# Mutating a nanobody against a CDGSH iron-sulfur protein

The nanobody covers a largely acidic surface of loops and short helical stretches on a CDGSH iron-sulfur domain-containing protein from Halobacteria. All structures and binding effects here come from computation, not experiment.

Target sequence: MARLVRHDATGPRKLEEDDIDSEKGNVAICQCGLAETYPFCDGTHRTTRDERADELYVYETDEDDVRARRVVEDVVCSDE

Starting nanobody: QVQLQESGGGSVQAGGSLTLSCAASGYTDDILSIGWFRQAPGKENEGVAAISSNGYYTTYADSVKGRFTISRDNAKDTVYLRMNSLKPEDTAIYYCASRTFGRSLLSLRRYWGQGTQVTVSS

The two are predicted to dock like this:
Amino acid sequence: MARLVRHDATGPRKLEEDDIDSEKGNVAICQCGLAETYPFCDGTHRTTRDERADELYVYETDEDDVRARRVVEDVVCSDE
Amino acid sequence: QVQLQESGGGSVQAGGSLTLSCAASGYTDDILSIGWFRQAPGKENEGVAAISSNGYYTTYADSVKGRFTISRDNAKDTVYLRMNSLKPEDTAIYYCASRTFGRSLLSLRRYWGQGTQVTVSS
């Protein structure tokens, strides 16, 4: 499975001791790319569990403010 | 059905401070995160800050890092945005919004508050 994600950051997010959950002793890092609290997990990854392995997806917000998933059929690039 | 109500907006001089509140009610068990967004006249809506439902993870837009702090109370029904060192550029309508699963994982919805005006004069 694969998905297109927009990243606006141009530098790293450095993790500090205060980023660690003091009760669990760990920090949950977003691996799906969709979390509102990126780079940290907020549970959004659950929406990706039924993605097909050979498809490329994009997640967008539709007219009802629902984050909708689409299959990418093609990517058209222009020269810079 | 999640309902969000912002409060705490107003007018302040540059360098001043305001704290916005976002009270969540209704069906709140499936909220993943709550964020603050703002829209200035003639500009697109932009994300300002977000906090995960457990309160441990926060993120900020680069333009507000070090000046704004998002937090959540112990009951997890109210999210705050403390805004310090305010600039005229922070003038906007501020909205809180949730990210929430609906009846299925494909119904990942965002519920918006009505907005609260923040005006920062020079």

Numbering is sequential along each chain. Each round makes two mutations in the nanobody and is compared with the parent, the best design so far.

## Round 1: threonine 58 to lysine, arginine 99 to leucine

Classify the predicted effect of these mutations on binding as increased, decreased, or unchanged.

Result: Decreased, with no reliable pose. In the parent, CDR2's Thr58 only grazes the target, while CDR3's Arg99 forms a salt bridge with target Glu36 and hydrogen bonds to Leu34 and Thr44. Leucine's side chain can do neither, a likely cost.

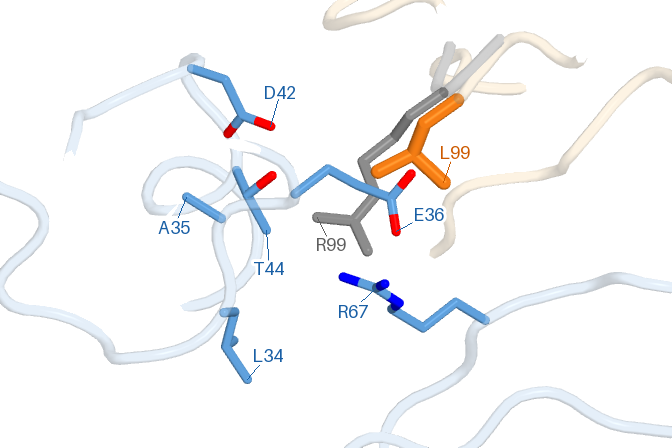
Arginine 99 to leucine near target Leu34, Glu36 and Thr44, with the old side chain gray, the new orange and target residues blue. Only one of the repeated predictions is pictured each time, with dashes for its possible hydrogen bonds; the discussion ignores those that don't recur across predictions.

## Round 2: leucine 32 to isoleucine, serine 104 to glutamate

Predict the consequence of this pair for target engagement.

Result: Probably stronger engagement, and this becomes the parent. In CDR1, Ile32 rests against target Asp42 and Gly43, which leucine only brushed. Position 104 in CDR3 makes no lasting contact either way. Closer packing may help, although the binder's Leu105 loses contacts.

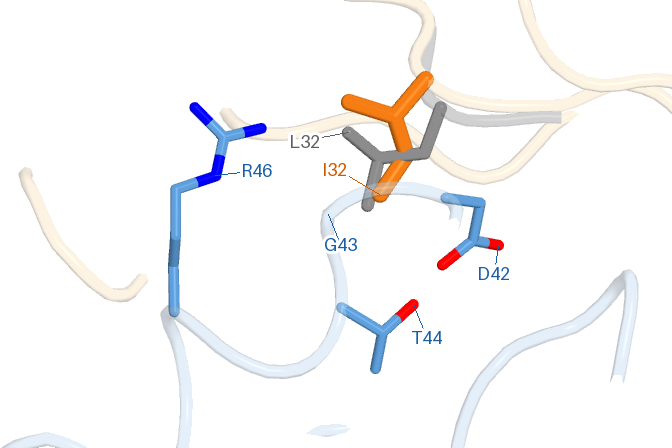
Leucine 32 to isoleucine beside target Asp42 and Gly43.

## Round 3: isoleucine 32 to leucine, phenylalanine 101 to tyrosine

Will these mutations let the modelled binder engage the target more strongly?

Result: No, about as strongly, so the parent stays. Leu32 keeps target Gly43 but loses Asp42. Either ring at CDR3 position 101 lies against target Arg46, and the added hydroxyl finds no partner.

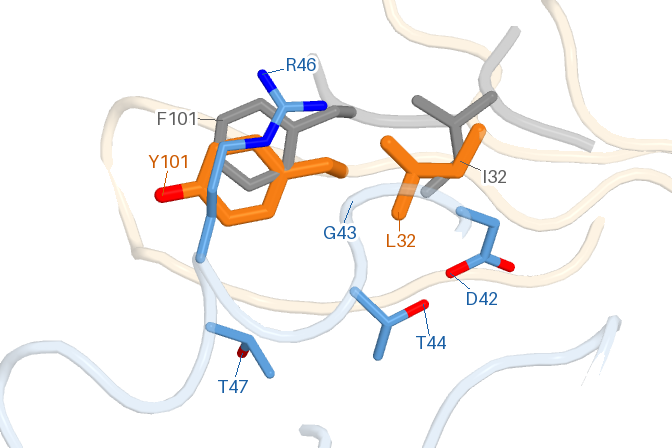
Isoleucine 32 to leucine and phenylalanine 101 to tyrosine near target Gly43 and Arg46.

## Round 4: serine 33 to histidine, arginine 110 to phenylalanine

Classify the predicted effect on binding as increased, decreased, or unchanged.

Result: Decreased, and the placement is uncertain. The parent's Ser33 hydrogen-bonds to target Asp42, and its CDR3 Arg110 pairs with target Glu36. Histidine may crowd the first site, and phenylalanine cannot form the salt bridge.

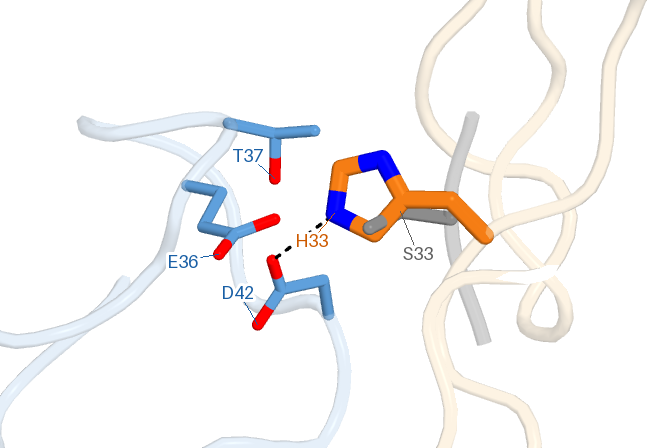
Serine 33 to histidine near target Glu36 and Asp42.

## Round 5: tyrosine 57 to proline, leucine 106 to phenylalanine

Predict the consequence for target engagement.

Result: Probably much weaker engagement, with no dependable pose. Tyr57 in CDR2 lies against target Val27, Ala28 and Phe40 and hydrogen-bonds to Ala28's backbone. Proline lacks that reach and may distort the loop. Phenylalanine also adds bulk where CDR3's Leu106 meets target Asp50.

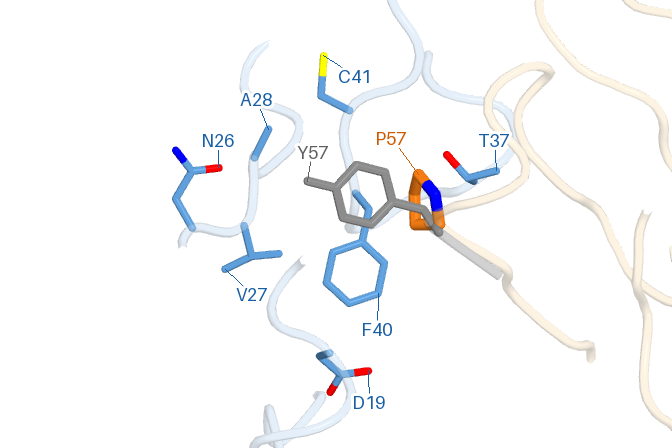
Tyrosine 57 to proline near target Val27, Ala28 and Phe40.

## Round 6: isoleucine 32 to leucine, alanine 50 to tyrosine

Will this pair let the modelled binder engage more strongly?

Result: Yes, more strongly, and both mutations are kept. Leu32 touches target Gly43 and Thr44. CDR2's Tyr50 meets target Glu36, as alanine did, while binder Ser33 and Thr59 gain hydrogen bonds to Glu36 and Thr37 respectively. Round 3 also had Leu32 without a gain, hinting that the larger side chain at 50 helps.

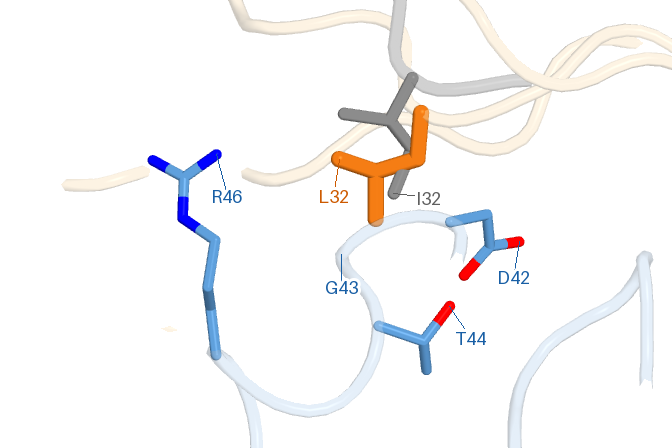
Isoleucine 32 to leucine beside target Gly43 and Thr44.

## Round 7: serine 52 to glycine, threonine 58 to phenylalanine

Classify the predicted effect on binding as increased, decreased, or unchanged.

Result: Essentially unchanged, so neither is kept. Both CDR2 positions only skim the target before and after, which may explain the tolerance.

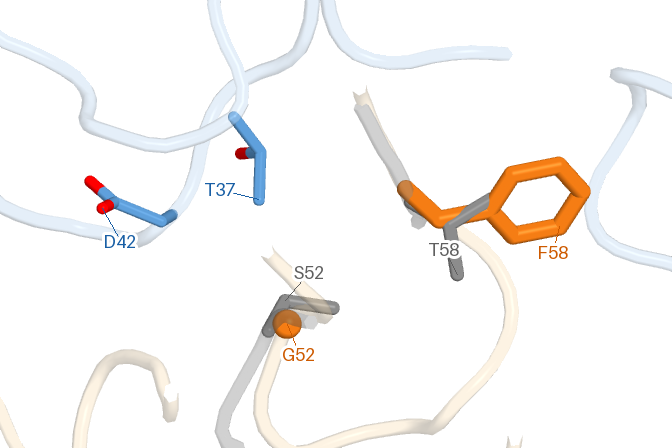
Serine 52 to glycine and threonine 58 to phenylalanine, with target Thr37 and Asp42.

## Round 8: leucine 32 to tryptophan, arginine 109 to methionine

Predict the consequence for target engagement.

Result: Probably far weaker engagement, without a trustworthy pose. Tryptophan may be too large for Leu32's place against target Gly43 and Thr44. Methionine replaces a CDR3 arginine touching target Val66, removing a positive charge near an acidic loop.

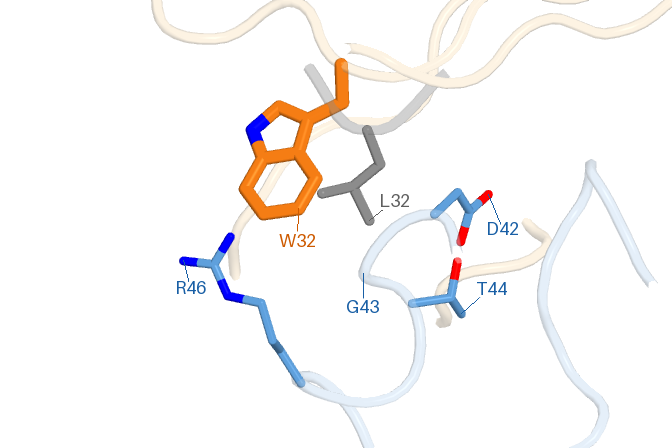
Leucine 32 to tryptophan, overlaid on the parent's pose near target Gly43 and Thr44.

## Round 9: tyrosine 57 to histidine, leucine 106 to histidine

Will these mutations let the modelled binder engage more strongly?

Result: No, less strongly. His57 still touches target Phe40 but loses Val27 and Ala28, including the hydrogen bond. His106 retains a backbone bond to target Thr47 but leaves Asp50. Either loss could matter.

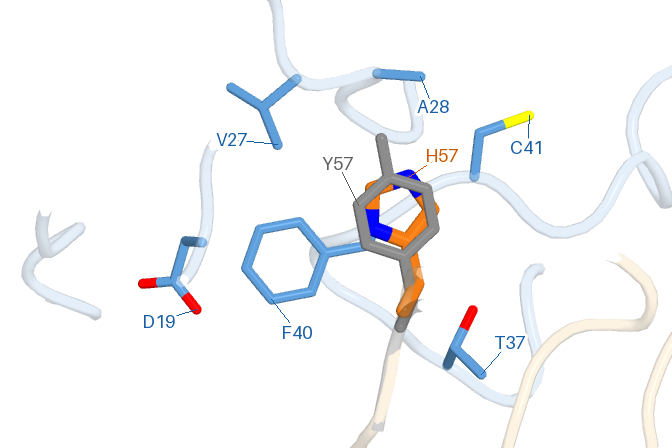
Tyrosine 57 to histidine near target Val27, Ala28 and Phe40.

## Round 10: tyrosine 56 to arginine, leucine 108 to valine

Classify the predicted effect on binding as increased, decreased, or unchanged.

Result: Increased, giving a new parent. In CDR2, Arg56 trades tyrosine's hydrogen bonds to the backbone of target Asp18, Ile20 and Asp21 for a salt bridge with Asp21. In CDR3, Val108 keeps target Thr47, leaves Thr44, and gains packing and a backbone bond with Val66. The shorter side chain may let the chains approach.

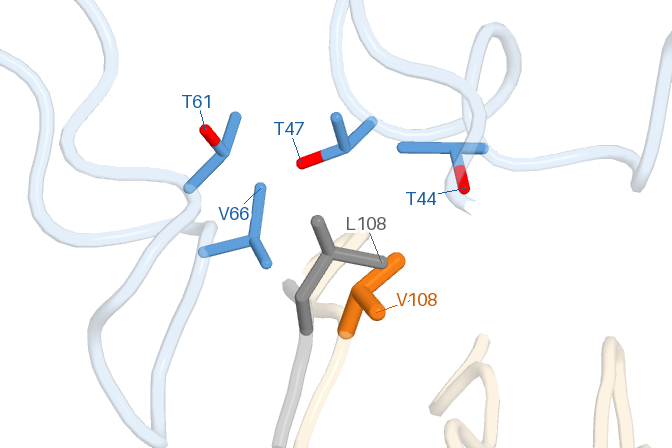
Leucine 108 to valine near target Thr44, Thr47 and Val66.

## Round 11: arginine 56 to tyrosine, phenylalanine 101 to arginine

Predict the consequence for target engagement.

Result: Probably much weaker engagement. Tyr56 hydrogen-bonds to target Ser22 but gives up the Asp21 salt bridge. Arg101 still touches target Arg46, now with a potentially repulsive charge, and binder Asp30 loses its salt bridge to that arginine.

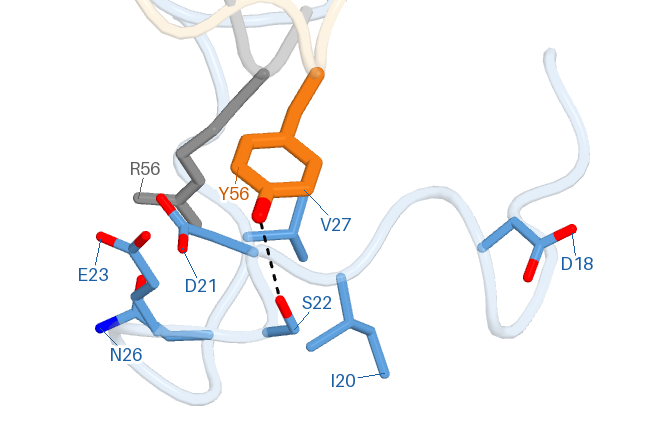
Arginine 56 to tyrosine near target Asp21 and Ser22.

## Round 12: serine 33 to asparagine, leucine 105 to asparagine

Will this pair let the modelled binder engage more strongly?

Result: Yes, more strongly, and both carry forward. Asn33 hydrogen-bonds to target Glu36 and Asp42, where serine reached only Glu36, so the amide plausibly suits this acidic pair. Position 105 keeps its backbone bond to target Arg67, and neighbouring Leu106 gains one.

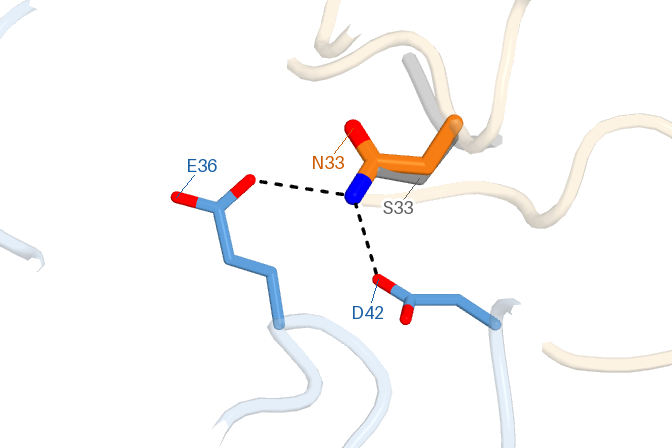
Serine 33 to asparagine with target Glu36 and Asp42.

## Round 13: leucine 32 to glutamate, serine 52 to histidine

Classify the predicted effect on binding as increased, decreased, or unchanged.

Result: Greatly decreased. Glu32 loses leucine's contacts, perhaps repelled by target Asp42. His52 reaches beyond serine to bond with target Cys41's backbone, but the binder's Tyr57 shifts from Val27 and Ala28 to Asp19. The new contacts apparently fail to compensate.

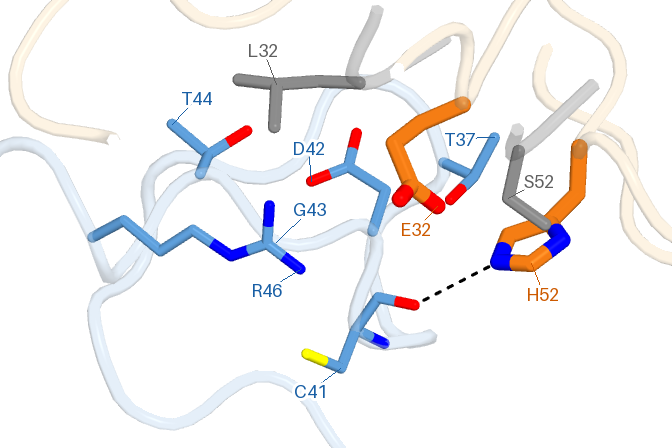
Leucine 32 to glutamate and serine 52 to histidine near target Cys41, Asp42 and Gly43.

## Round 14: tyrosine 57 to phenylalanine, arginine 99 to asparagine

Predict the consequence for target engagement.

Result: Probably far weaker engagement, with no convincing pose. Phenylalanine lacks the hydroxyl for bonding to target Ala28, and asparagine lacks the charge for pairing with target Glu36. Their separate costs are unknown.

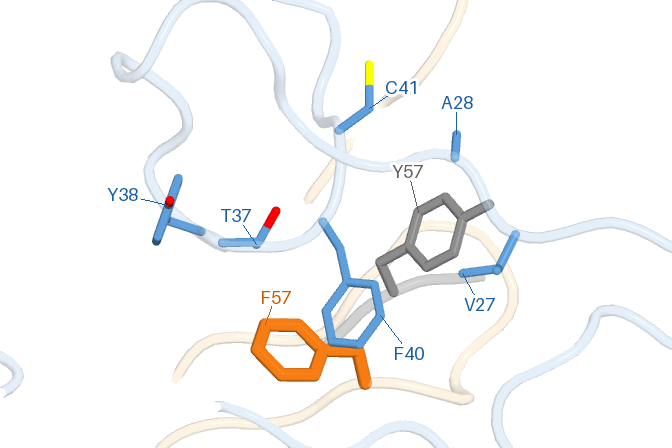
Tyrosine 57 to phenylalanine near target Val27, Ala28 and Phe40.

## Round 15: tyrosine 57 to asparagine, leucine 106 to phenylalanine

Will these mutations let the modelled binder engage more strongly?

Result: No, much less strongly. Asn57 keeps target Thr37 and Phe40 but seems too short for Val27 and Ala28. Phe106 swaps target Asp50 for Arg49 and loses the backbone bond to Arg67.

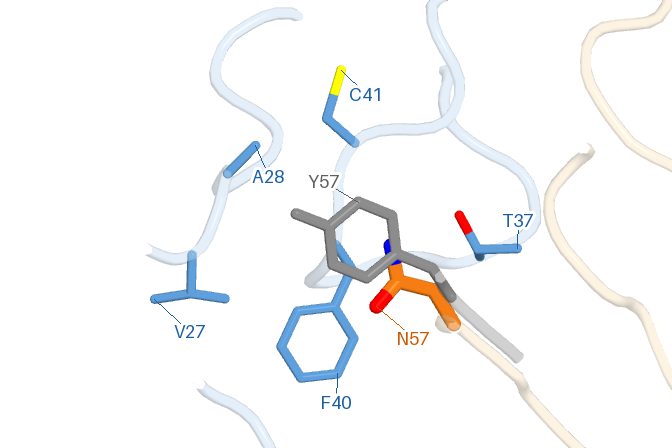
Tyrosine 57 to asparagine near target Ala28, Thr37 and Phe40.

## Round 16: tyrosine 50 to arginine, valine 108 to isoleucine

Classify the predicted effect on binding as increased, decreased, or unchanged.

Result: Decreased. Arg50 adds a salt bridge to target Glu36, but Ile108 loses both contacts with target Val66, and binder Thr59 loses its bonds to Thr37 and Tyr38. Those losses may outweigh the extra charge pair.

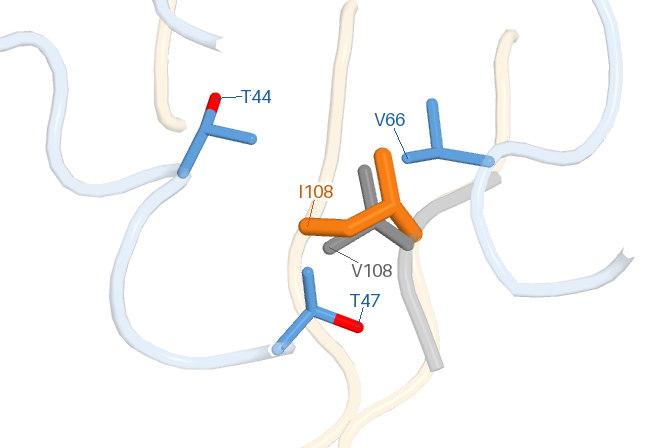
Valine 108 to isoleucine near target Thr47 and Val66.

## Round 17: tyrosine 57 to leucine, valine 108 to tryptophan

Predict the consequence for target engagement.

Result: Probably much weaker engagement, and no reliable placement emerges. Leucine cannot reproduce tyrosine's bond to target Ala28, and tryptophan likely overfills valine's place between target Thr47 and Val66.

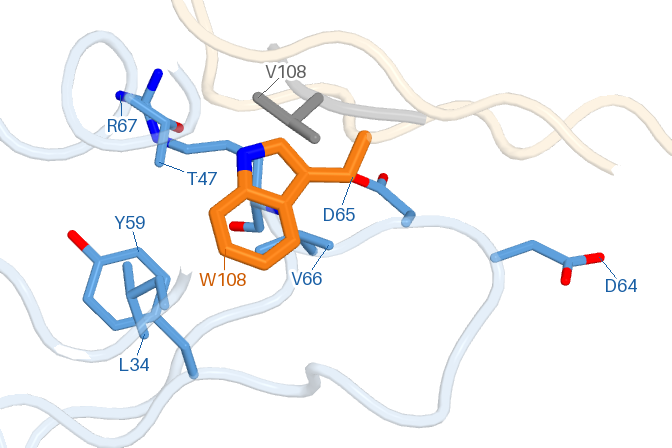
Valine 108 to tryptophan, overlaid on the parent's pose near target Thr47 and Val66.

## What this target wants from a binder

The best design comes from round 12, carrying Asn33, Tyr50, Arg56, Glu104, Asn105 and Val108, with Leu32 restored. It is predicted to bind far better than the start, with moderate confidence in its interface.

Final nanobody: QVQLQESGGGSVQAGGSLTLSCAASGYTDDILNIGWFRQAPGKENEGVAYISSNGRYTTYADSVKGRFTISRDNAKDTVYLRMNSLKPEDTAIYYCASRTFGRENLSVRRYWGQGTQVTVSS

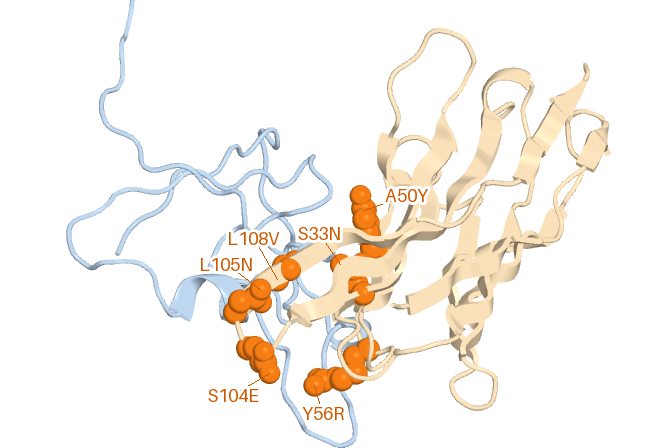
The final complex, with the target pale blue, the binder pale orange and side chains differing from the start as orange spheres.

Paired mutations leave individual credit uncertain, but the predictions favor binder Arg99 and Arg110 at target Glu36, Tyr50 alongside, Asn33 bridging Glu36 and Asp42, and Arg56 facing Asp21. They also favor Tyr57 over target Val27, Ala28 and Phe40, since every pair replacing it fares worse.

For packing, the predictions favor leucine or isoleucine at binder position 32, an aromatic ring at 101 against target Arg46, leucine at 106, and compact valine at 108 beside target Val66. They argue against tryptophan at 32 or 108, negative charge at 32, positive charge at 101, and gaining a polar contact at the cost of established ones.